# A nanobody against a helix-turn-helix transcriptional regulator

A cysteine flanked by two methionines marks this site, on a strand near the end of the target, a helix-turn-helix transcriptional regulator. The binder, a nanobody, lays its CDR3 loop alongside that strand. All structures are computed, and effects on binding are inferred from them rather than measured.

Target: MTIKERLVKFAKSKERSVRAFEREAGLTIGYVNTIRVSVQPDKLQRIASRYPDLNTEWLMTGVGPMTRGGSVKTSTATNKAETPNVFTAPLLPLAAQGGTLNDFVVSIKVAECERVVTPIRDVDFVMTVTGDSMAPDYPNGAQVLIKKVDEKAFIEWGRVYVLDTCNGSVIKEVRKGDDDDSVQCYSLNPDPKYQPFAVRFADIYGMYRVLMCMSLK

Starting nanobody: QVQLQESGGGLVQAGGSLRLSCAASGRTSSIDIMGWFRKAPGKEREFVAAILASTGSTYYADSVKGRFAFSRDNAKNTVYLQMNSLKPEDTAVYYCVALVKEGEVRGTPLFSVYWGQGTQVTVSS

In silico complex, binder last:
């Protein structure tokens, strides 16, 4: 049974059509039919928040029961905790953006970072956007919430990423490259001086999905 | 498009109480999260409390948990921070913040962050 098939089974267990399930969970109509091997973290969070009895391990892996009372995994002596809908994430200082993110991540200074409130869980870092290559939607000074992508198979082409490269970190719309060894990087700012360029995977130390952008007003 | 006005700050003796208010105007139905931060002299701005508009769920910094209570009046578009058992270390300018989802670009949610002007809280020993 695939992830898609498990999700359809869960929707039917709630006496919902797939369309009604998508609407109630805040998903785009037809989203469930596009699922192949994984569910995006933000979509999973929306589903789990709307249907808190869903066993997300079962959804992702097929292991265990489809539903639980929210405590199936808490057989240890630890106190039961409700999953919060408001989280915090460490804000990287501007000085850290001058080096590689990989070098900063191995530092113990992450615990000392200022915390940013976020509506989403599982954020690794918050970074400040510098420059105008992604303006106006990602303006200079905006904060982006990022999560490391561990496998190339989880890249969603046409989305915004932070690339940790040997020449520094960049934020770009990432499209599939001309071959399997590279990606194409596009600036969202239409100014002609922001031309697309290729980056080889060999030159990328880390790739971080931008989960959310917060612009100070 | 969202304006925040804090009030209710002042001088209070240690152990006392204050209630802060943050009145929101403009596109208030678009607010997803409201929160409080504080800035003490010589310290970085720190998180105090937040409330998720959709569920009313609250979150508190460890330093204030059990002493501060966040509440809201949706009819007035106002949130309140009840501060009890105040300590001199709570002395700071308190800022209201609102997070508003504006849309998505390339599948990434875009939020706007709005800050109030701040209200001074001084706790004397």
């Amino acid at each position: 049974m695939t992830i898609k098939e498990r999700l359809v089974k869960f929707a039917k267990s709630k006496e919902r059509s797939v369309r009604a399930f998508e609407r109630e969970a805040g998903l785009t109509i037809g989203y469930v039919n596009t699922i192949r091997v994984s569910v995006q973290p933000d979509k999973l969070q929306r589903i789990a928040s709307r249907y808190p009895d869903l066993n997300t391990e079962w959804l992702m892996t097929g292991v265990g029961p489809m539903t639980r009372g929210g405590s199936v995994k808490t057989s240890t002596a630890t106190n039961k905790a409700e999953t919060p809908n408001v989280f915090t994430a460490p804000l990287l200082p501007l000085a850290a953006q001058g080096g590689t993110l990989n070098d900063f991540v191995v530092s113990i200074k992450v615990a000392e970072c200022e915390r940013v409130v976020t509506p989403i869980r599982d954020v690794d870092f918050v970074m400040t956007v510098t420059g105008d290559s992604m303006a106006p939607d990602y303006p200079n000074g905006a904060q982006v919430l990022i999560k490391k992508v561990d496998e190339k198979a989880f890249i969603e082409w046409g989305r915004v990423y932070v690339l940790d490269t040997c020449n520094g970190s960049v934020i770009k719309e990432v499209r599939k490259g001309d071959d399997d060894d590279s990606v194409q990087c596009y600036s969202l700012n239409p100014d002609p001086k922001y031309q697309p360029f290729a980056v080889r995977f060999a030159d990328i130390y880390g790739m971080y999905r931008v989960l959310m952008c917060m612009s100070l007003k | 498009q969202v304006q925040l006005q804090e009030s209710g700050g002042g001088l209070v003796q240690a152990g006392g109480s204050l209630r802060l208010s943050c009145a929101a105007s403009g596109r208030t139905s678009s607010i997803d999260i409201m929160g409080w931060f504080r800035k003490a002299p010589g310290k970085e701005r720190e998180f105090v409390a937040a409330i998720l508009a959709s569920t009313g769920s609250t979150y508190y910094a460890d330093s204030v948990k059990g002493r501060f209570a966040f509440s809201r009046d949706n009819a007035k578009n106002t949130v309140y921070l009840q501060m009890n058992s105040l300590k001199p270390e709570d002395t700071a300018v308190y800022y209201c913040v609102a997070l508003v989802k504006e849309g998505e670009v390339r599948g990434t949610p875009l939020f706007s962050v709005y800050w109030g002007q701040g209200t001074q809280v001084t706790v004397s020993s």

Numbering runs sequentially along each chain. Every replacement is in the binder, and the residues it touches are the target's. Each step modifies the reference, the best design so far.

## CDR3 and its neighbouring loops

Q: Leu52 touches target Asn85, Gly107's backbone hydrogen-bonds to Arg159, and Leu110 rests on Asp137 and Tyr138. Do leucine 52 to isoleucine, glycine 107 to leucine and leucine 110 to phenylalanine make the binder less sticky?

A: Yes, it is predicted to be less sticky. Phe110 adds target Cys213, but Leu107 only grazes Arg159, and the missing hydrogen bond may matter more.

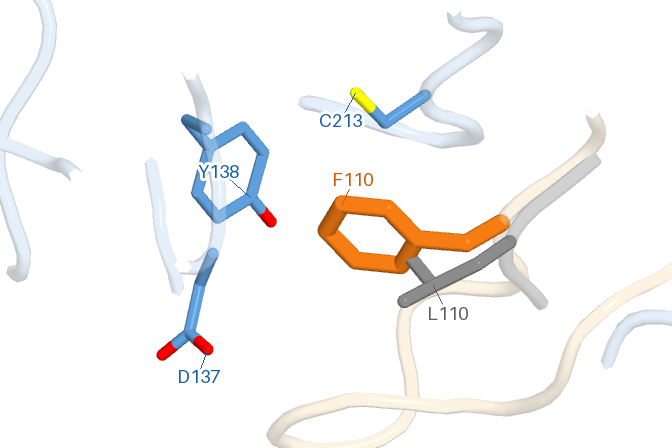
Leucine 110 to phenylalanine beside target Asp137, Tyr138 and Cys213, with the old side chain gray, the new orange and the target blue. Only one of the repeated predictions is pictured each time, with dashes for its possible hydrogen bonds; the text follows the consensus of the predictions, so the two can differ.

Q: Ile33 touches target Val117 and Pro119; Arg106 touches Val160 and Leu188 and forms a salt bridge with Glu173, near Arg175. Is affinity gained or lost with isoleucine 33 to phenylalanine and arginine 106 to glycine?

A: A large gain is predicted, making this the reference. Phe33 retains Pro119, and Gly106 bonds backbone to backbone with Val160. Glycine's flexibility may let the loop settle closer, though either replacement could be responsible.

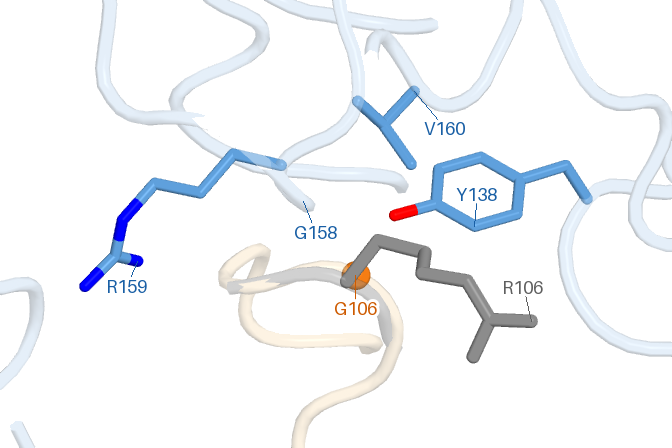
Arginine 106 to glycine near target Tyr138, Arg159 and Val160.

Q: Thr55 and Glu102 have no lasting target contact. Are threonine 55 to aspartate and glutamate 102 to arginine expected to increase affinity?

A: No, a large decrease is expected. Arg102 hydrogen-bonds to target Ser215, but the binder shifts and loses packing against Tyr138 and Leu211, perhaps outweighing that bond.

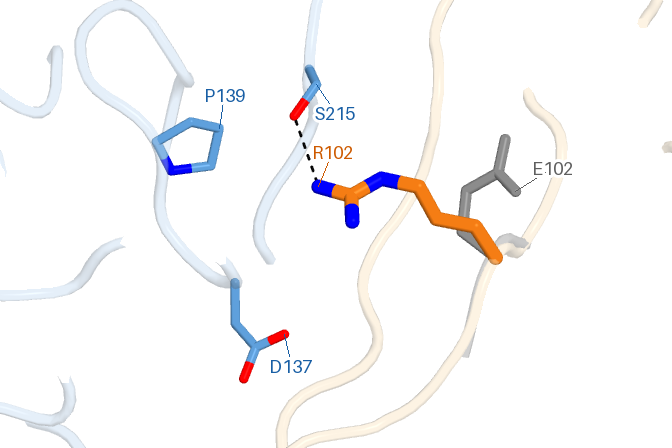
Glutamate 102 to arginine near target Asp137, Pro139 and Ser215.

Q: Phe33 touches target Pro119, Glu104 has no regular partner, and Leu110 meets Asp137, Tyr138 and Cys213. Do phenylalanine 33 to histidine, glutamate 104 to valine and leucine 110 to isoleucine reduce stickiness?

A: Yes, sharply, in the prediction. No reliable binding arrangement emerges, so contacts cannot explain why.

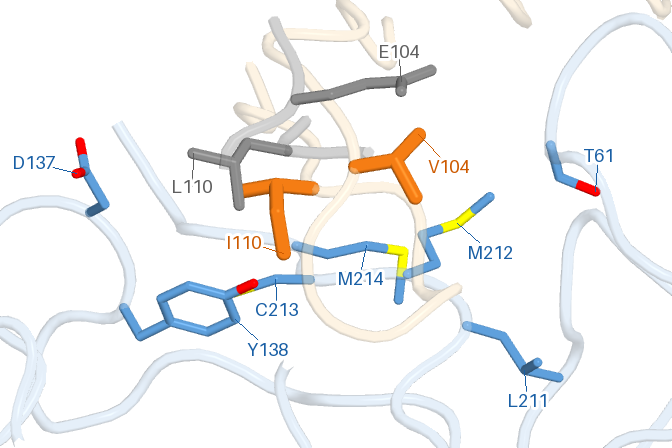
Leucine 110 to isoleucine and glutamate 104 to valine, with target Asp137, Tyr138 and Cys213.

## Along the target's Cys213 strand

Q: Ser29 and Ser54 lack steady partners, Leu99 touches target Pro119, and Pro109 touches Leu211 and pairs with Cys213's backbone. How does affinity respond to serine 29 to asparagine, serine 54 to asparagine, leucine 99 to histidine and proline 109 to tyrosine?

A: Predicted affinity falls steeply, and placement becomes uncertain. Losing proline's rigidity or leucine's nonpolar contact could contribute.

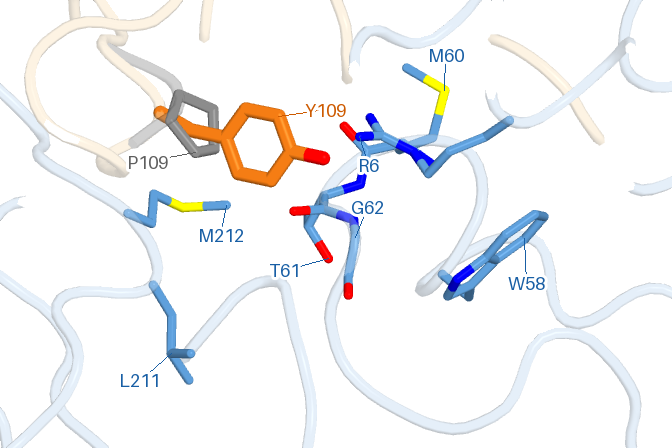
Proline 109 to tyrosine near target Thr61, Leu211 and Met212.

Q: Phe33 touches target Pro119; Phe111 covers Met212 and Met214 and pairs with the backbone of Cys213 and Ser215. Should phenylalanine 33 to methionine and phenylalanine 111 to leucine increase affinity?

A: No, a large decrease is expected. The complex is too uncertain to reveal a cause.

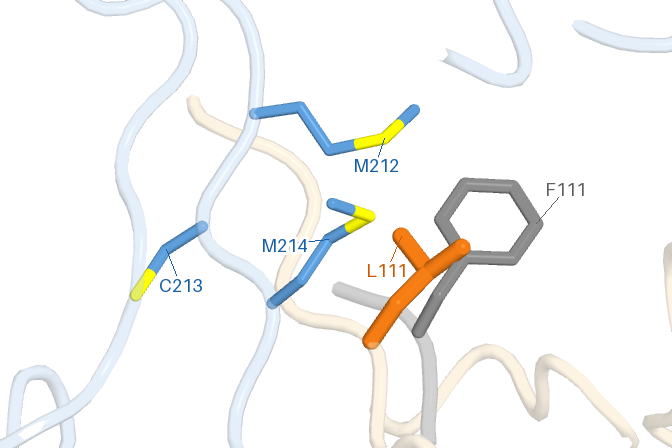
Phenylalanine 111 to leucine beside target Met212, Cys213 and Met214.

Q: Ala53 has no consistent contact, while Gly107 bonds to target Arg159. With alanine 53 to phenylalanine and glycine 107 to histidine, is the binder less sticky?

A: Yes, as modelled. His107 leans on target Thr2 and Arg159 without the backbone bond, suggesting that a side chain here displaces the loop.

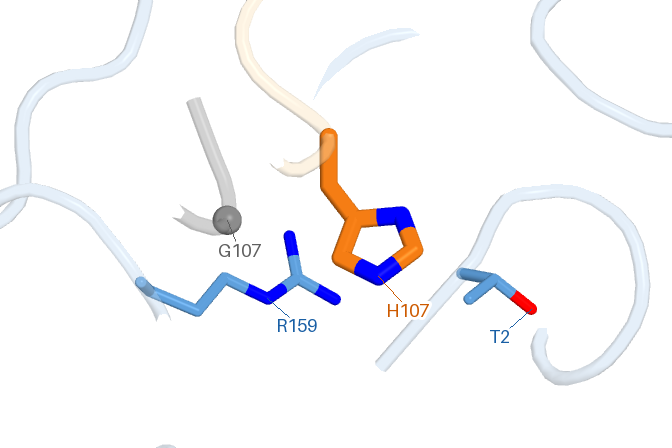
Glycine 107 to histidine with target Thr2 and Arg159.

Q: Ser54 lacks a partner, Thr58 brushes target Thr83 and Pro84, Leu110 adjoins Tyr138, and Phe111 covers the methionines. Is affinity gained or lost with serine 54 to leucine, threonine 58 to serine, leucine 110 to phenylalanine and phenylalanine 111 to isoleucine?

A: A large loss is predicted. Phe110 and Ile111 preserve their contacts, but binder Val105 loses its hydrogen bond and packing with target Tyr138, possibly crowded by Phe110.

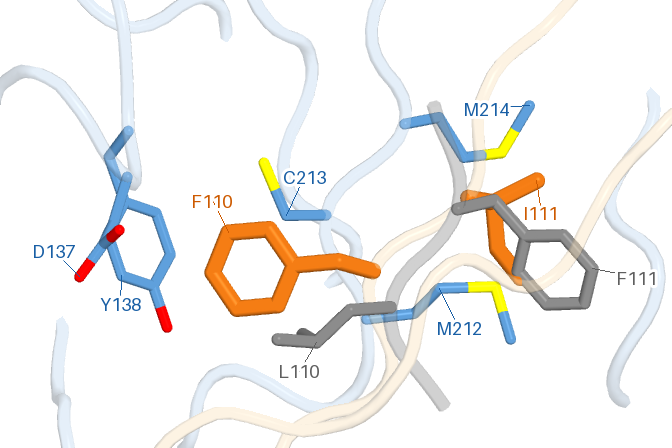
Phenylalanine 111 to isoleucine and leucine 110 to phenylalanine, with target Tyr138, Met212 and Met214.

Q: Ala53 lacks a partner, Ser112 touches target Lys217, and Val113 rests on Met214 while pairing with Ser215 and Lys217. Are alanine 53 to isoleucine, serine 112 to aspartate and valine 113 to tyrosine expected to raise affinity?

A: No, a steep drop is expected, with no trustworthy arrangement. Tyrosine may be too bulky for this strand pairing.

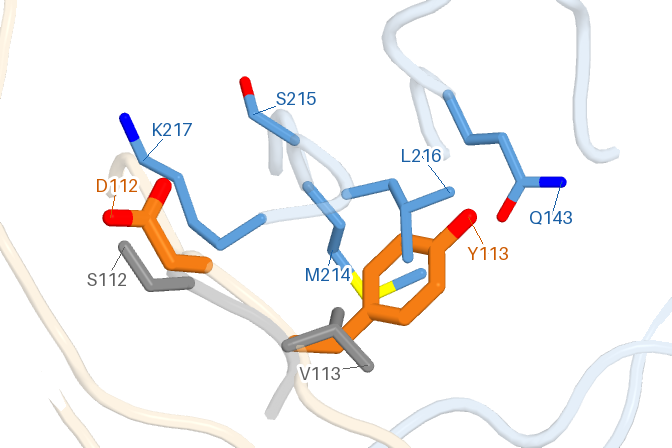
Valine 113 to tyrosine and serine 112 to aspartate along target Met214 to Lys217.

## Around target Pro119 and Arg159

Q: Ser30 has no steady contact, and Leu99 touches target Pro119. Do serine 30 to proline and leucine 99 to methionine lessen stickiness?

A: No, predicted stickiness is about equal, and the reference stays. Met99 keeps Pro119 and reaches Met214, so another nonpolar chain seems tolerated.

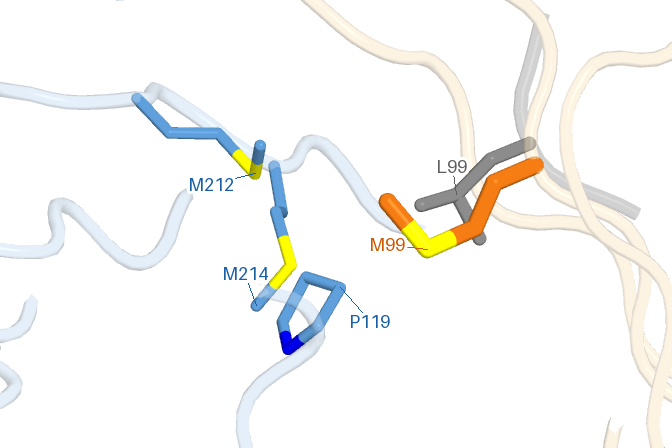
Leucine 99 to methionine with target Pro119, Met212 and Met214.

Q: Lys101 lacks a regular partner, and Gly106 pairs with target Val160. Is affinity gained or lost with lysine 101 to leucine and glycine 106 to arginine?

A: It is lost, by prediction. Leu101 touches target Ser38, and Arg106 regains the Glu173 salt bridge. The Val160 backbone bond disappears, and may be worth more.

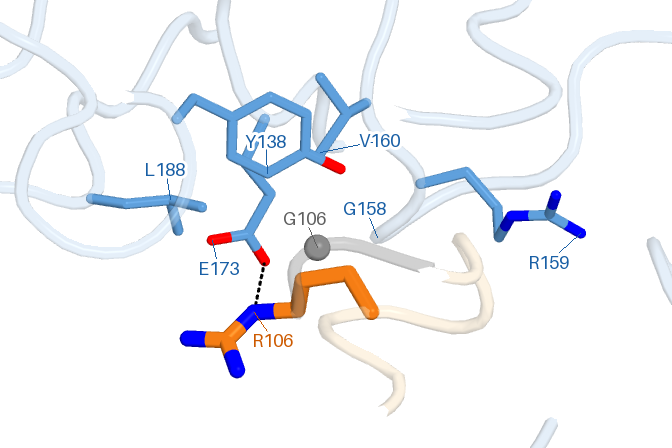
Glycine 106 to arginine with target Val160, Glu173 and Leu188.

Q: Gly107 bonds to target Arg159, and Leu110 meets Asp137, Tyr138 and Cys213. Should glycine 107 to tyrosine and leucine 110 to tyrosine increase affinity?

A: No, a large decrease is expected. Tyr107 packs against Arg159 without the bond, and Tyr110 leaves Asp137 and Tyr138, hydrogen-bonding to Ser215. Both rings may be oversized.

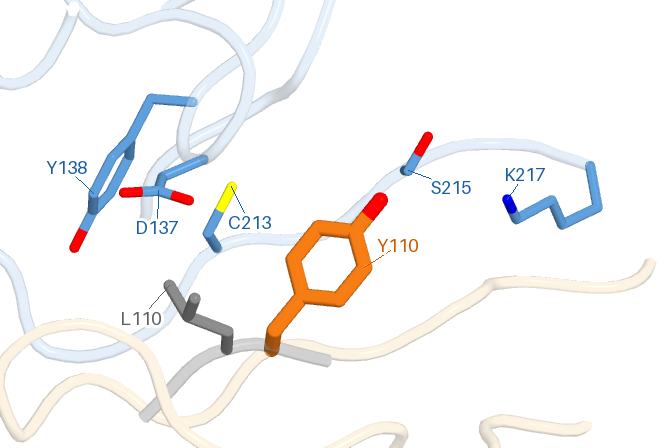
Leucine 110 to tyrosine with target Asp137, Tyr138 and Ser215.

Q: Gly106 pairs with target Val160, and Phe111 covers Met212 and Met214. Do glycine 106 to tyrosine and phenylalanine 111 to methionine make the binder less sticky?

A: Yes, in the model. Met111 preserves its contacts, while Tyr106 reaches target Glu173 and Leu188 but forfeits the Val160 bond, again suggesting glycine fits better.

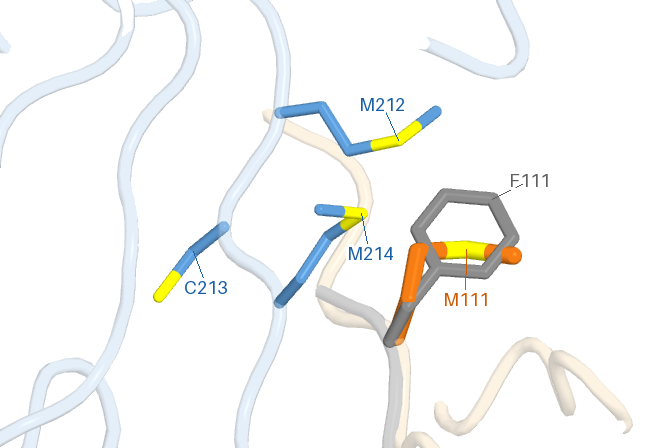
Phenylalanine 111 to methionine beside target Met212, Cys213 and Met214.

## CDR2 and the paired strands

Q: Ser54 lacks a partner, while Pro109, Phe111 and Val113 line the target strand from Leu211 to Lys217. How does affinity respond to serine 54 to glycine, proline 109 to phenylalanine, phenylalanine 111 to methionine and valine 113 to asparagine?

A: Predicted affinity falls. Backbone pairing survives, but polar Asn113 gives up packing on target Met214 and Ser215, a plausible cost.

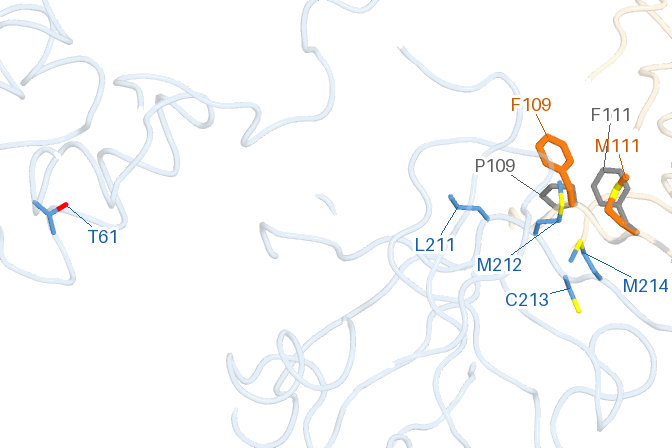
Phenylalanine 111 to methionine and proline 109 to phenylalanine along target Leu211 to Met214.

Q: In the reference, Leu52, Ala53 and Glu104 have no lasting target contact. Are leucine 52 to aspartate, alanine 53 to tryptophan and glutamate 104 to valine expected to increase affinity?

A: Yes, an increase is expected, and this becomes the reference. None of the new residues gains a steady partner, so contacts leave the improvement unexplained.

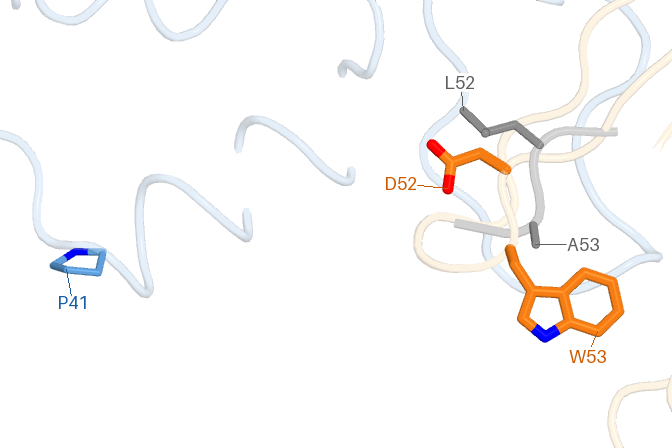
Leucine 52 to aspartate and alanine 53 to tryptophan, with target Pro41.

Q: Ser54 lacks a partner, Gly107 bonds to target Arg159, Leu110 adjoins Tyr138, and Phe111 covers the methionines. Do serine 54 to arginine, glycine 107 to glutamate, leucine 110 to phenylalanine and phenylalanine 111 to methionine reduce stickiness?

A: Yes, greatly, as predicted. Glu107 loses the bond and approaches target Glu156, probably a repulsive encounter. Binder Val105 also lets go of Asp137 and Tyr138.

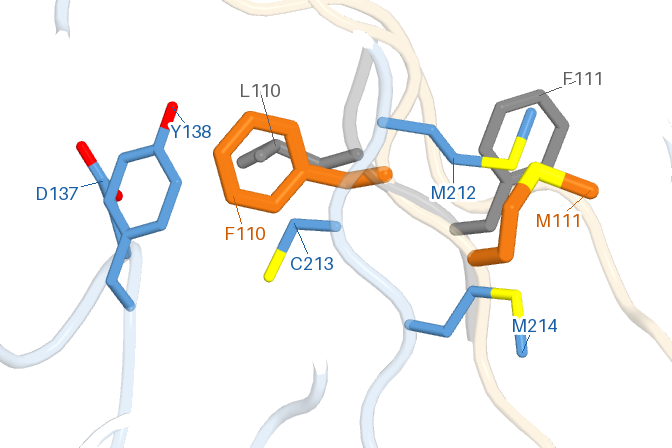
Phenylalanine 111 to methionine and leucine 110 to phenylalanine, with target Tyr138, Met212 and Met214.

Q: Phe33 touches target Pro119, Thr55 lacks a partner, Leu110 meets Asp137, Tyr138 and Cys213, and Phe111 covers the methionines. Is affinity gained or lost with phenylalanine 33 to histidine, threonine 55 to aspartate, leucine 110 to isoleucine and phenylalanine 111 to isoleucine?

A: A gain is predicted, and all four are kept. His33 retains Pro119, Ile110 touches only Tyr138, and Ile111 preserves its contacts. Isoleucine's preference for strands may help. Each replacement appeared earlier in a losing combination, so context evidently matters.

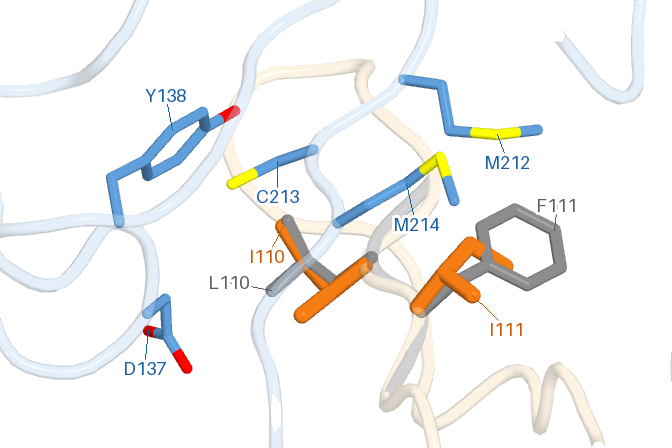
Phenylalanine 111 to isoleucine and leucine 110 to isoleucine, with target Tyr138, Met212 and Met214.

## What the target wants

That last variant is the best overall, with a confidently modelled interface and predicted binding far better than the starting design's.

Final nanobody: QVQLQESGGGLVQAGGSLRLSCAASGRTSSIDHMGWFRKAPGKEREFVAAIDWSDGSTYYADSVKGRFAFSRDNAKNTVYLQMNSLKPEDTAVYYCVALVKEGVVGGTPIISVYWGQGTQVTVSS

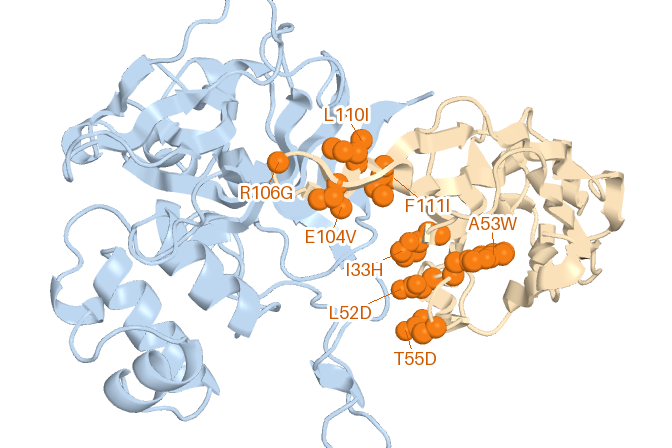
The final complex, target pale blue and binder pale orange, with side chains changed from the start as orange spheres.

The predictions favor a CDR3 whose Pro109, Ile111 and Val113 pair backbones with target Cys213, Ser215 and Lys217, with nonpolar side chains at 111 and 113 against the methionines. Glycines at binder positions 106 and 107 allow backbone bonds to target Val160 and Arg159. Binder Val105, Thr108 and an aliphatic residue at 110 surround target Tyr138, with threonine's hydroxyl suited to hydrogen bonding there. Binder His33 and a nonpolar residue at 99 cover target Pro119.

The predictions disfavor side chains at binder positions 106 and 107, especially an acid at 107, aromatic rings at 109 and 110, and bulky or polar substitutes for Val113. Because replacements always come in groups, these preferences remain inferences.